# Exploring a minibinder interface with a VapC9 protein

The target is the VapC9 PIN-like domain-containing protein from Candidatus Woesearchaeota archaeon.

Target sequence: MKKIILDTNILLVPEKYKVDIFEEIKRICDFKYEIWILKQTIIELEKLKTEGKVADKRAASVGFSLIKSKDLKILSENEGYTDDIVVNLAKKGFIAVTQDKELKNRLKKIGAEYITLRQKKYLIIINKKVK

Starting binder sequence: SELERLKRFARALREKLRRIERSGAASNEEVLQLLVAAFILIDELESRGYPSEAVREAKRTLFSDIRDDSEDPEEALKRAIAVVERVKEELERQ

Structure prediction before any mutation:
Amino acid sequence: MKKIILDTNILLVPEKYKVDIFEEIKRICDFKYEIWILKQTIIELEKLKTEGKVADKRAASVGFSLIKSKDLKILSENEGYTDDIVVNLAKKGFIAVTQDKELKNRLKKIGAEYITLRQKKYLIIINKKVK
Amino acid sequence: SELERLKRFARALREKLRRIERSGAASNEEVLQLLVAAFILIDELESRGYPSEAVREAKRTLFSDIRDDSEDPEEALKRAIAVVERVKEELERQ
């Protein structure tokens, strides 16, 4: 079973771009998986809900709803910066979902599989490993 | 209804606490999952027009335990139960 980890911005995608990222993950993943977020994502979503512009507040509210309705798992790992945590998890076999250019470059450098959004429309797996 | 959702959730929290008390072991991640679920449920109540001091206190308590690394997940769960019960009692009076 593979563990997929979403960055916070990916949870904003369904409201911002009207893309069902969970159906996209189901479409592109031919393996069994479970979906995780960091507890830092809860903190970031609450900050957006409290301090963000109207569109960000709405997207964050939808993000909270998705955490509940999709039964996302919460990882309590909190050592250091979020991107560093994600890279370390990728070294342990987690598959990150991110749009962040710098994070994607770091994941490529270590040879990790990751998932990213293309054209604000669909997800693809990068550096997919053959079974 | 919102009250029935809250009642079911409160029962789940108490059931988890009983399991922890019997085993003497608490999973940090299981408790974190429950705190986040509680936080989201209470946040939905506030958004749907049920603001109250009980709701505000519940959000603050739950968020603080999510944000800060609780030394004792069992105590965090007890705090969650207490604040969820206060919100439940508030809704029952309406």

All structures and effects on binding described here are predicted by computation, and none has been measured.

## 1. R67K

The change R67K is predicted to be neutral. In the binder's third helix, Arg67 rests against the target's Ile43. Lysine, similarly long and positive, keeps that contact and shows a backbone hydrogen bond to target Lys39. The starting design remains the baseline.

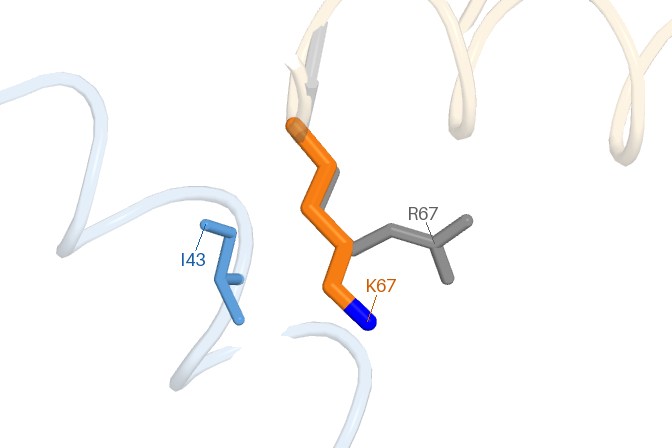
R67K beside target Ile43, with the old side chain in gray, the new one in orange and the target in blue. Only one of the repeated predictions is pictured each time, with dashes for its possible hydrogen bonds; only those that persist from model to model count as bonds in the text.

## 2. N28F

N28F gives a large predicted loss and is dropped. Asn28, in the binder's second helix, has no consistent partner on the target, and the variant cannot be placed against the target with confidence. The contacts therefore leave the loss unexplained.

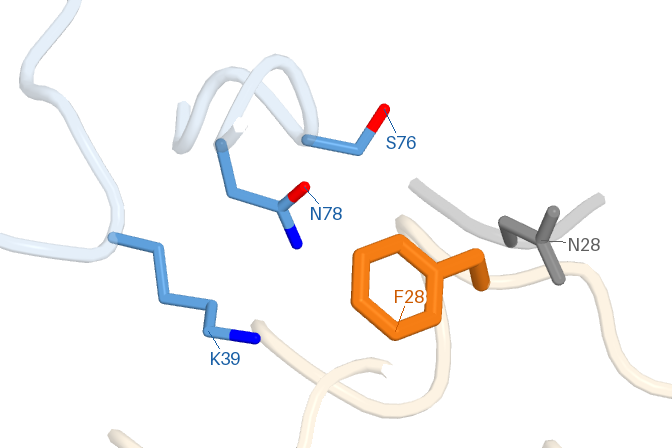
N28F with target Lys39, Ser76 and Asn78.

## 3. E29N and Q33V

Together, E29N and Q33V make a much poorer predicted binder, so the baseline stands. In helix 2, binder Glu29 lies against target Ser76, which asparagine only grazes. Binder Gln33 hydrogen-bonds to the target backbone at Leu72 and Ile74, whereas valine merely touches Ile74. Losing those bonds may contribute, as may the loss of binder Glu44's salt bridge to target Lys68.

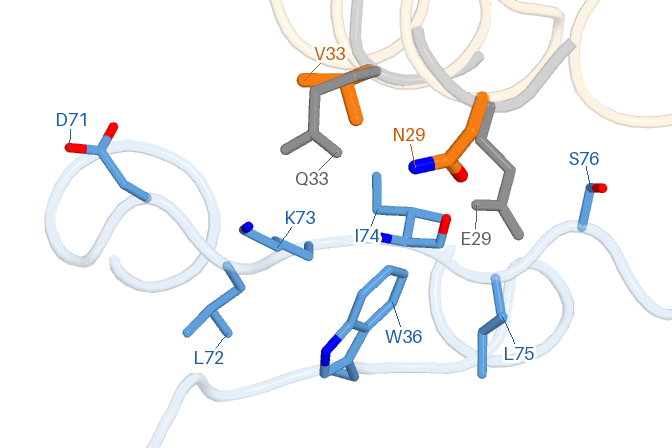
E29N and Q33V near target Trp36, Leu72, Ile74 and Ser76.

## 4. R5E and S47D

Pairing R5E with S47D brings a predicted gain. In helix 1, binder Arg5 puts a positive charge near target Lys68, and glutamate turns that repulsion into a salt bridge. In helix 2, binder Ser47 hardly reaches target Lys49, but aspartate forms a salt bridge with it. Either charge match could explain the result, and both changes enter the baseline.

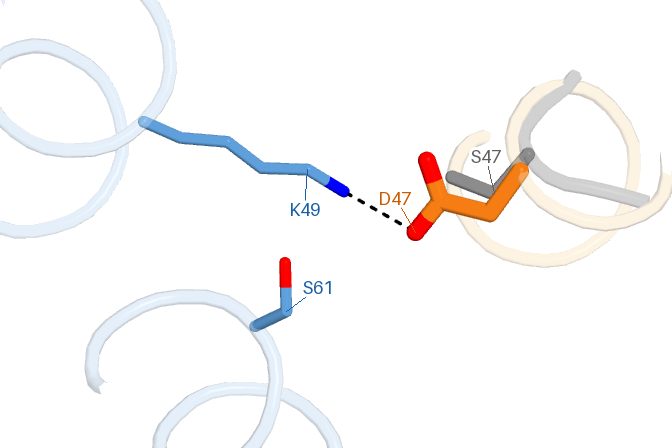
S47D with target Lys49 and Ser61.

## 5. E29V

E29V is predicted to be harmful and is not kept. Binder Glu29 now only brushes target Leu75 and Ser76, and valine meets target Ile74 just as lightly. Farther away, binder Glu5 loses its salt bridge, and binder Lys59 approaches the like-charged target Lys49. The faint local contacts offer no clear explanation.

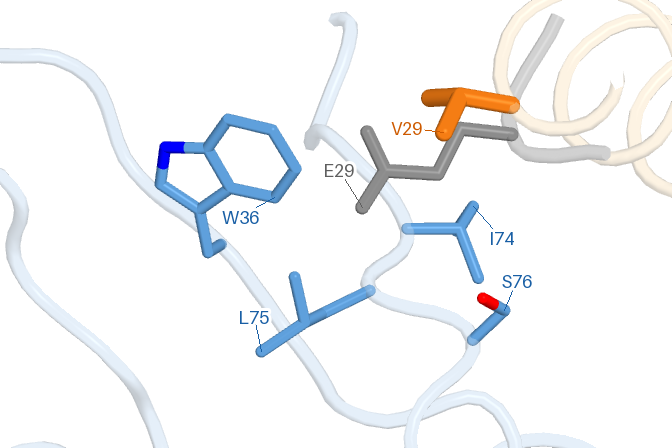
E29V near target Trp36, Ile74, Leu75 and Ser76.

## 6. R18E, E44F and D69F

The variant carrying R18E, E44F and D69F is a better predicted binder and becomes the baseline. Binder position 18, in helix 1, has no lasting target contact before or after. In helix 2, Phe44 trades a salt bridge with target Lys68 for packing against target Ser65 and Lys68. In helix 3, Phe69 gives up a salt bridge to target Lys39 and a hydrogen bond to target Asn78, and settles against target Ser76.

Binder Phe9 also comes to rest on target Lys68, while binder Glu5 loses its bridge there. Lysine has a long hydrocarbon stem beneath its charge, which may be why rings suit this spot, although no single change can take the credit.

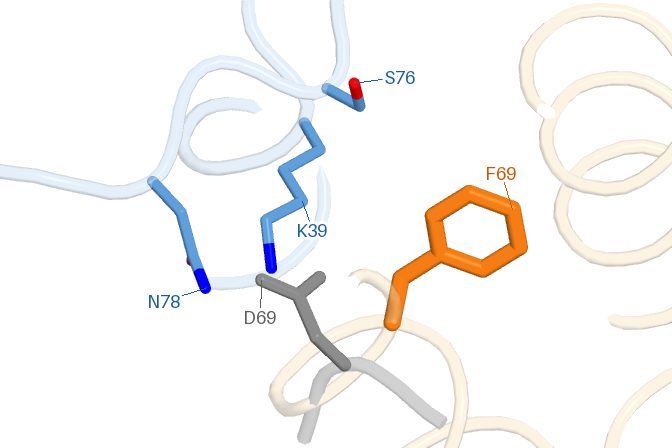
D69F with target Lys39, Ser76 and Asn78.

## 7. F39K and F44H

A large predicted loss follows F39K and F44H, and neither is kept. In helix 2, binder Phe39 lies against target Ile42, Glu46 and Phe64. Lysine gains a salt bridge to Glu46 but lets go of Ile42. Binder His44 holds none of the contacts that phenylalanine makes there. The new charge pair apparently cannot compensate for the lost nonpolar packing.

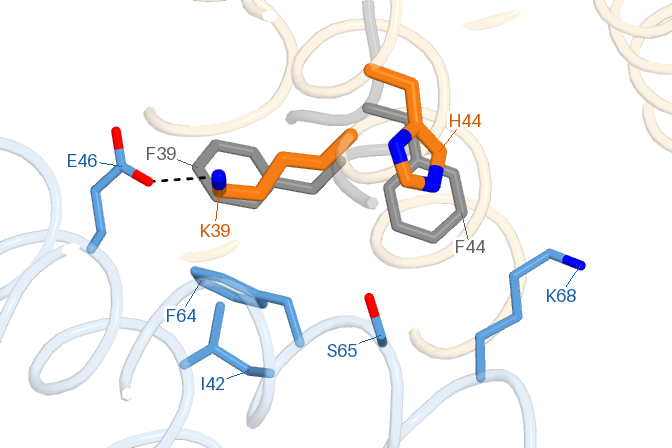
F39K and F44H with target Ile42, Glu46, Phe64, Ser65 and Lys68.

## 8. F9E, D43E and I66M

Combining F9E, D43E and I66M yields a poorer predicted binder. Binder Glu9 replaces ring packing on target Lys68 with a salt bridge. Binder Glu43, like aspartate, pairs with target Lys49 but sits near the negative target Glu46. In helix 3, Met66 preserves isoleucine's contacts, although nearby Phe69 leaves target Ser76. Reduced aromatic packing is a plausible cause, and the baseline stays.

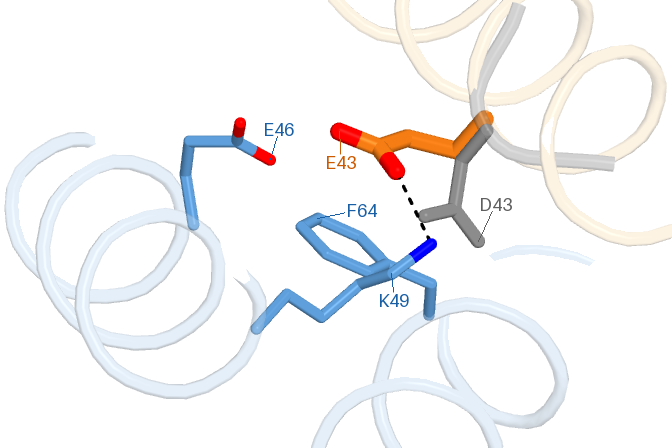
D43E among target Glu46, Lys49 and Phe64.

## 9. Q33L and I66V

Q33L with I66V is predicted to be very harmful, and both are discarded. Binder Leu33 touches target Ile74, as glutamine does in this baseline, but its side chain cannot form hydrogen bonds. The shorter binder Val66 keeps the backbone hydrogen bond to target Lys39 and leans on that residue instead of target Ile42. Binder Phe44 and Phe69 also lose contacts, suggesting a looser overall fit.

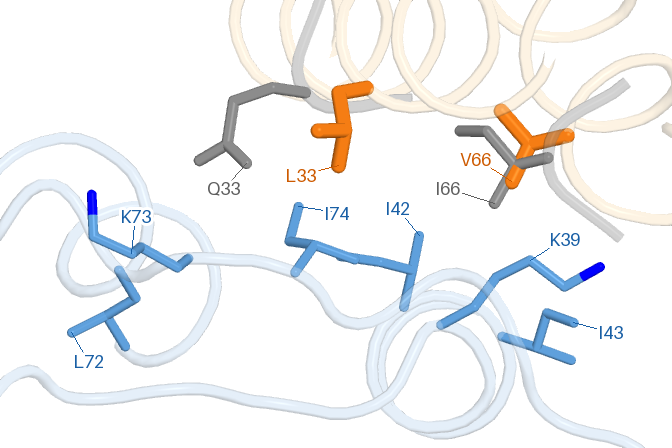
I66V and Q33L with target Lys39, Ile42, Leu72 and Ile74.

## 10. F9I, I66V and S70E

For F9I, I66V and S70E, the result is a predicted loss. Binder Ile9 no longer reaches target Lys68, while binder Val66 this time retains target Ile42. In helix 3, Glu70 exchanges serine's hydrogen bond to target Asn78 for a salt bridge to target Lys39. That bridge may be outweighed by losses elsewhere, including binder Asp47's hydrogen bond to target Ser61. The baseline is unchanged.

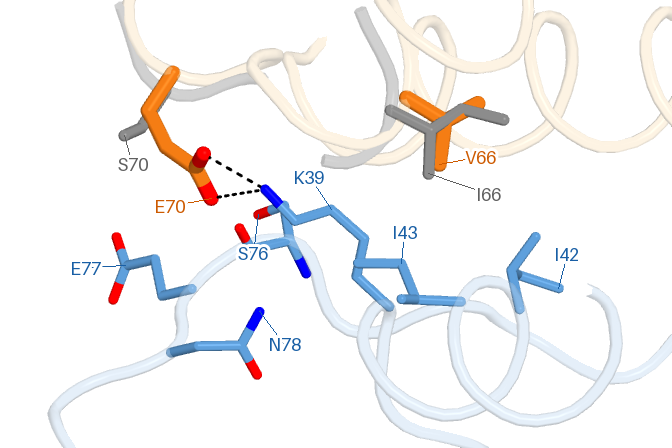
I66V and S70E with target Lys39, Ile42, Ser76 and Asn78.

## 11. V36I and F63K

With V36I and F63K, the design is a far poorer predicted binder and is set aside. In helix 2, Ile36 meets target Ile42 and Ile74 just as valine does. In helix 3, Phe63 covers target Ile43 and Glu46, whereas lysine offers only a salt bridge to Glu46. Binder Ile66 and Phe69 lose packing too. Uncovering the hydrophobic target Ile43 seems a likely cost, though extra bulk at binder position 36 could contribute.

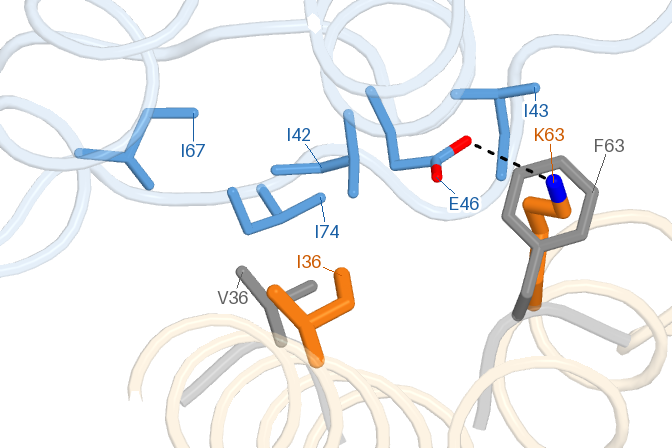
V36I and F63K with target Ile42, Ile43, Glu46 and Ile74.

## 12. L32M, Q33I and S70Q

L32M, Q33I and S70Q produce a large predicted loss, leaving the baseline in place. In helix 2, Met32 keeps leucine's contact with target Ser76 but swaps target Ile74 for Lys39. Binder Ile33 still touches target Ile74, and binder Gln70 still hydrogen-bonds to target Asn78. These modest shifts hardly explain so large an effect, though the more distant binder residues Phe9, Phe44 and Asp47 also lose contacts.

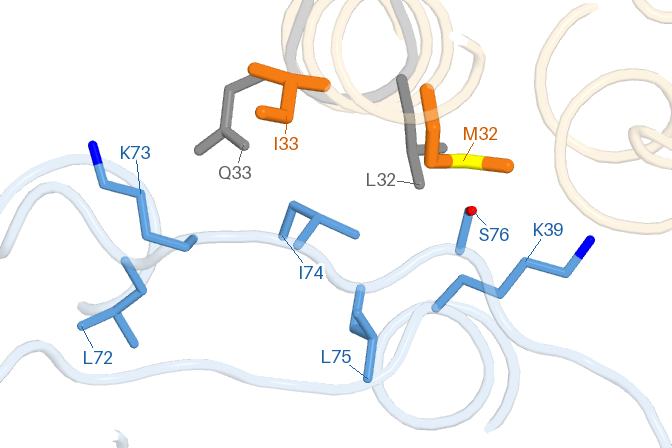
L32M and Q33I near target Lys39, Leu72, Ile74 and Ser76.

## 13. L32F, I66V and F69L

The combination of L32F, I66V and F69L is predicted to be strongly harmful and is not carried forward. Binder Phe32 adds target Lys39 to leucine's contacts. However, binder Val66 disengages from target Lys39 and Ile42, and binder Leu69 from target Ser76. The smaller side chains may leave this part of helix 3 poorly anchored.

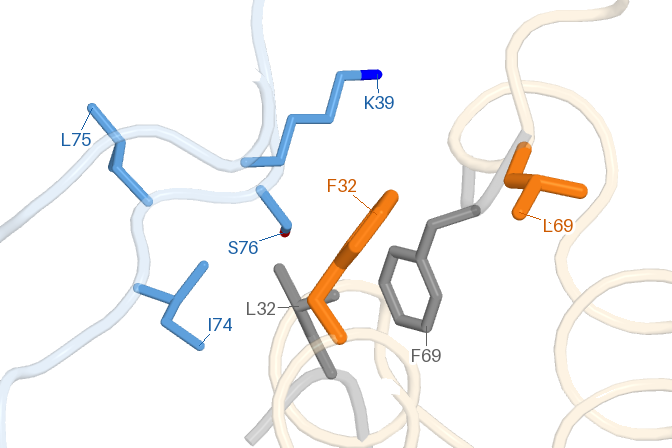
L32F and F69L with target Lys39, Ile74, Leu75 and Ser76.

## 14. F9K, Q33P and F63W

F9K, Q33P and F63W make a much poorer predicted binder, and the baseline holds. The original binder residues rest on target Lys68, Ile74, and Ile43 with Glu46, respectively, but the variant has no reliable placement to compare. Proline could disrupt helix 2, lysine could repel target Lys68, and tryptophan could crowd its site, all inferences from general chemistry.

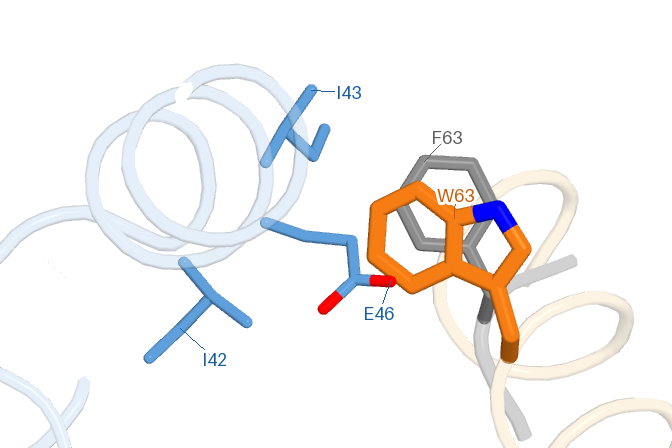
F63W with target Ile42, Ile43 and Glu46.

## 15. N28F

Made on the current baseline, N28F again causes a large predicted loss and is dropped. Neither asparagine nor phenylalanine keeps a target contact. Binder Glu5 regains its salt bridge, while binder Phe9, Asp43 and Asp47 lose contacts. The effect may be indirect, perhaps through how helix 2 sits.

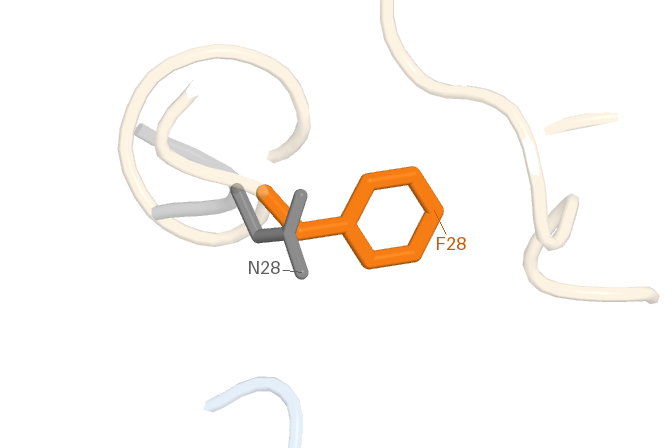
N28F, with no target residue near enough to be drawn.

## 16. D43V

D43V is predicted to be helpful and joins the baseline. In helix 2, binder Asp43 forms a salt bridge with target Lys49 and touches target Phe64, but lies near the like-charged target Glu46. Valine packs against Lys49 and Phe64 without that repulsion, and binder Lys59 now rests on target Glu46. Removing the charge seems worth more than the lost bridge, consistent with the lack of gain in the variant containing D43E.

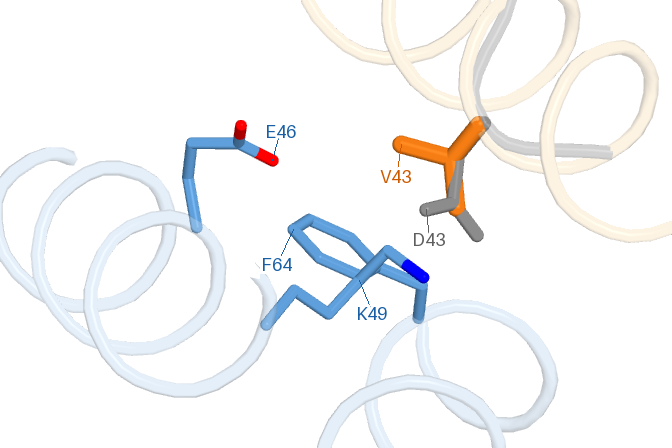
D43V among target Glu46, Lys49 and Phe64.

## The final design and what the target favors

Variant 16 is the best design overall. It carries R5E, R18E, D43V, E44F, S47D and D69F and is a far better predicted binder than the start, with a confidently modelled interface.

Final binder sequence: SELEELKRFARALREKLERIERSGAASNEEVLQLLVAAFILIVFLEDRGYPSEAVREAKRTLFSDIRDFSEDPEEALKRAIAVVERVKEELERQ

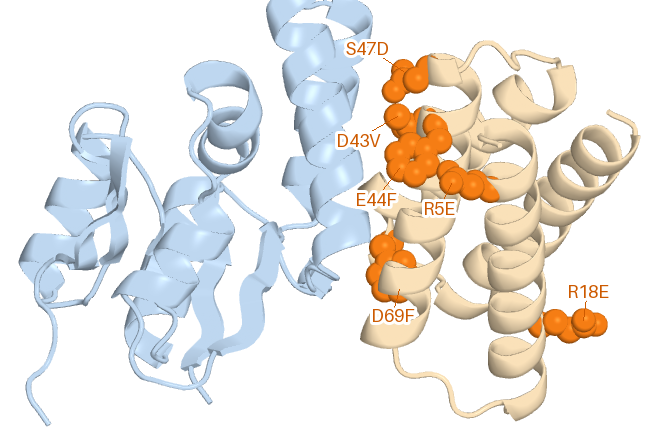
The final complex, with the target in pale blue, the binder in pale orange and side chains that differ from the start as orange spheres.

The predictions favor a largely nonpolar face on binder helices 2 and 3. In helix 2, Leu32 and Val36 cover target Ile74, while Phe39, Ile40 and Val43 meet the target's hydrophobic Ile42, Phe64 and Ile67. In helix 3, Phe63 and Ile66 cover target Ile43 and Ile42. Aromatic rings also appear to suit binder positions 9 and 44, against target Lys68, and position 69, against target Ser76.

The favored polar contacts are specific. Binder Asp47 pairs with target Lys49 and Ser61, binder Lys59 with target Glu46, and binder Gln33 with the target backbone at Leu72 and Ile74. Binder position 67 accepts arginine or lysine.

Among single binder changes, the predictions argue against phenylalanine at 28 and valine at 29, and prefer valine to aspartate at 43. They also discourage replacing Gln33 or Ile66, or trading the binder's interface phenylalanines for charged residues even where a salt bridge forms. Those last cautions are less certain, because each rests on changes made in combination.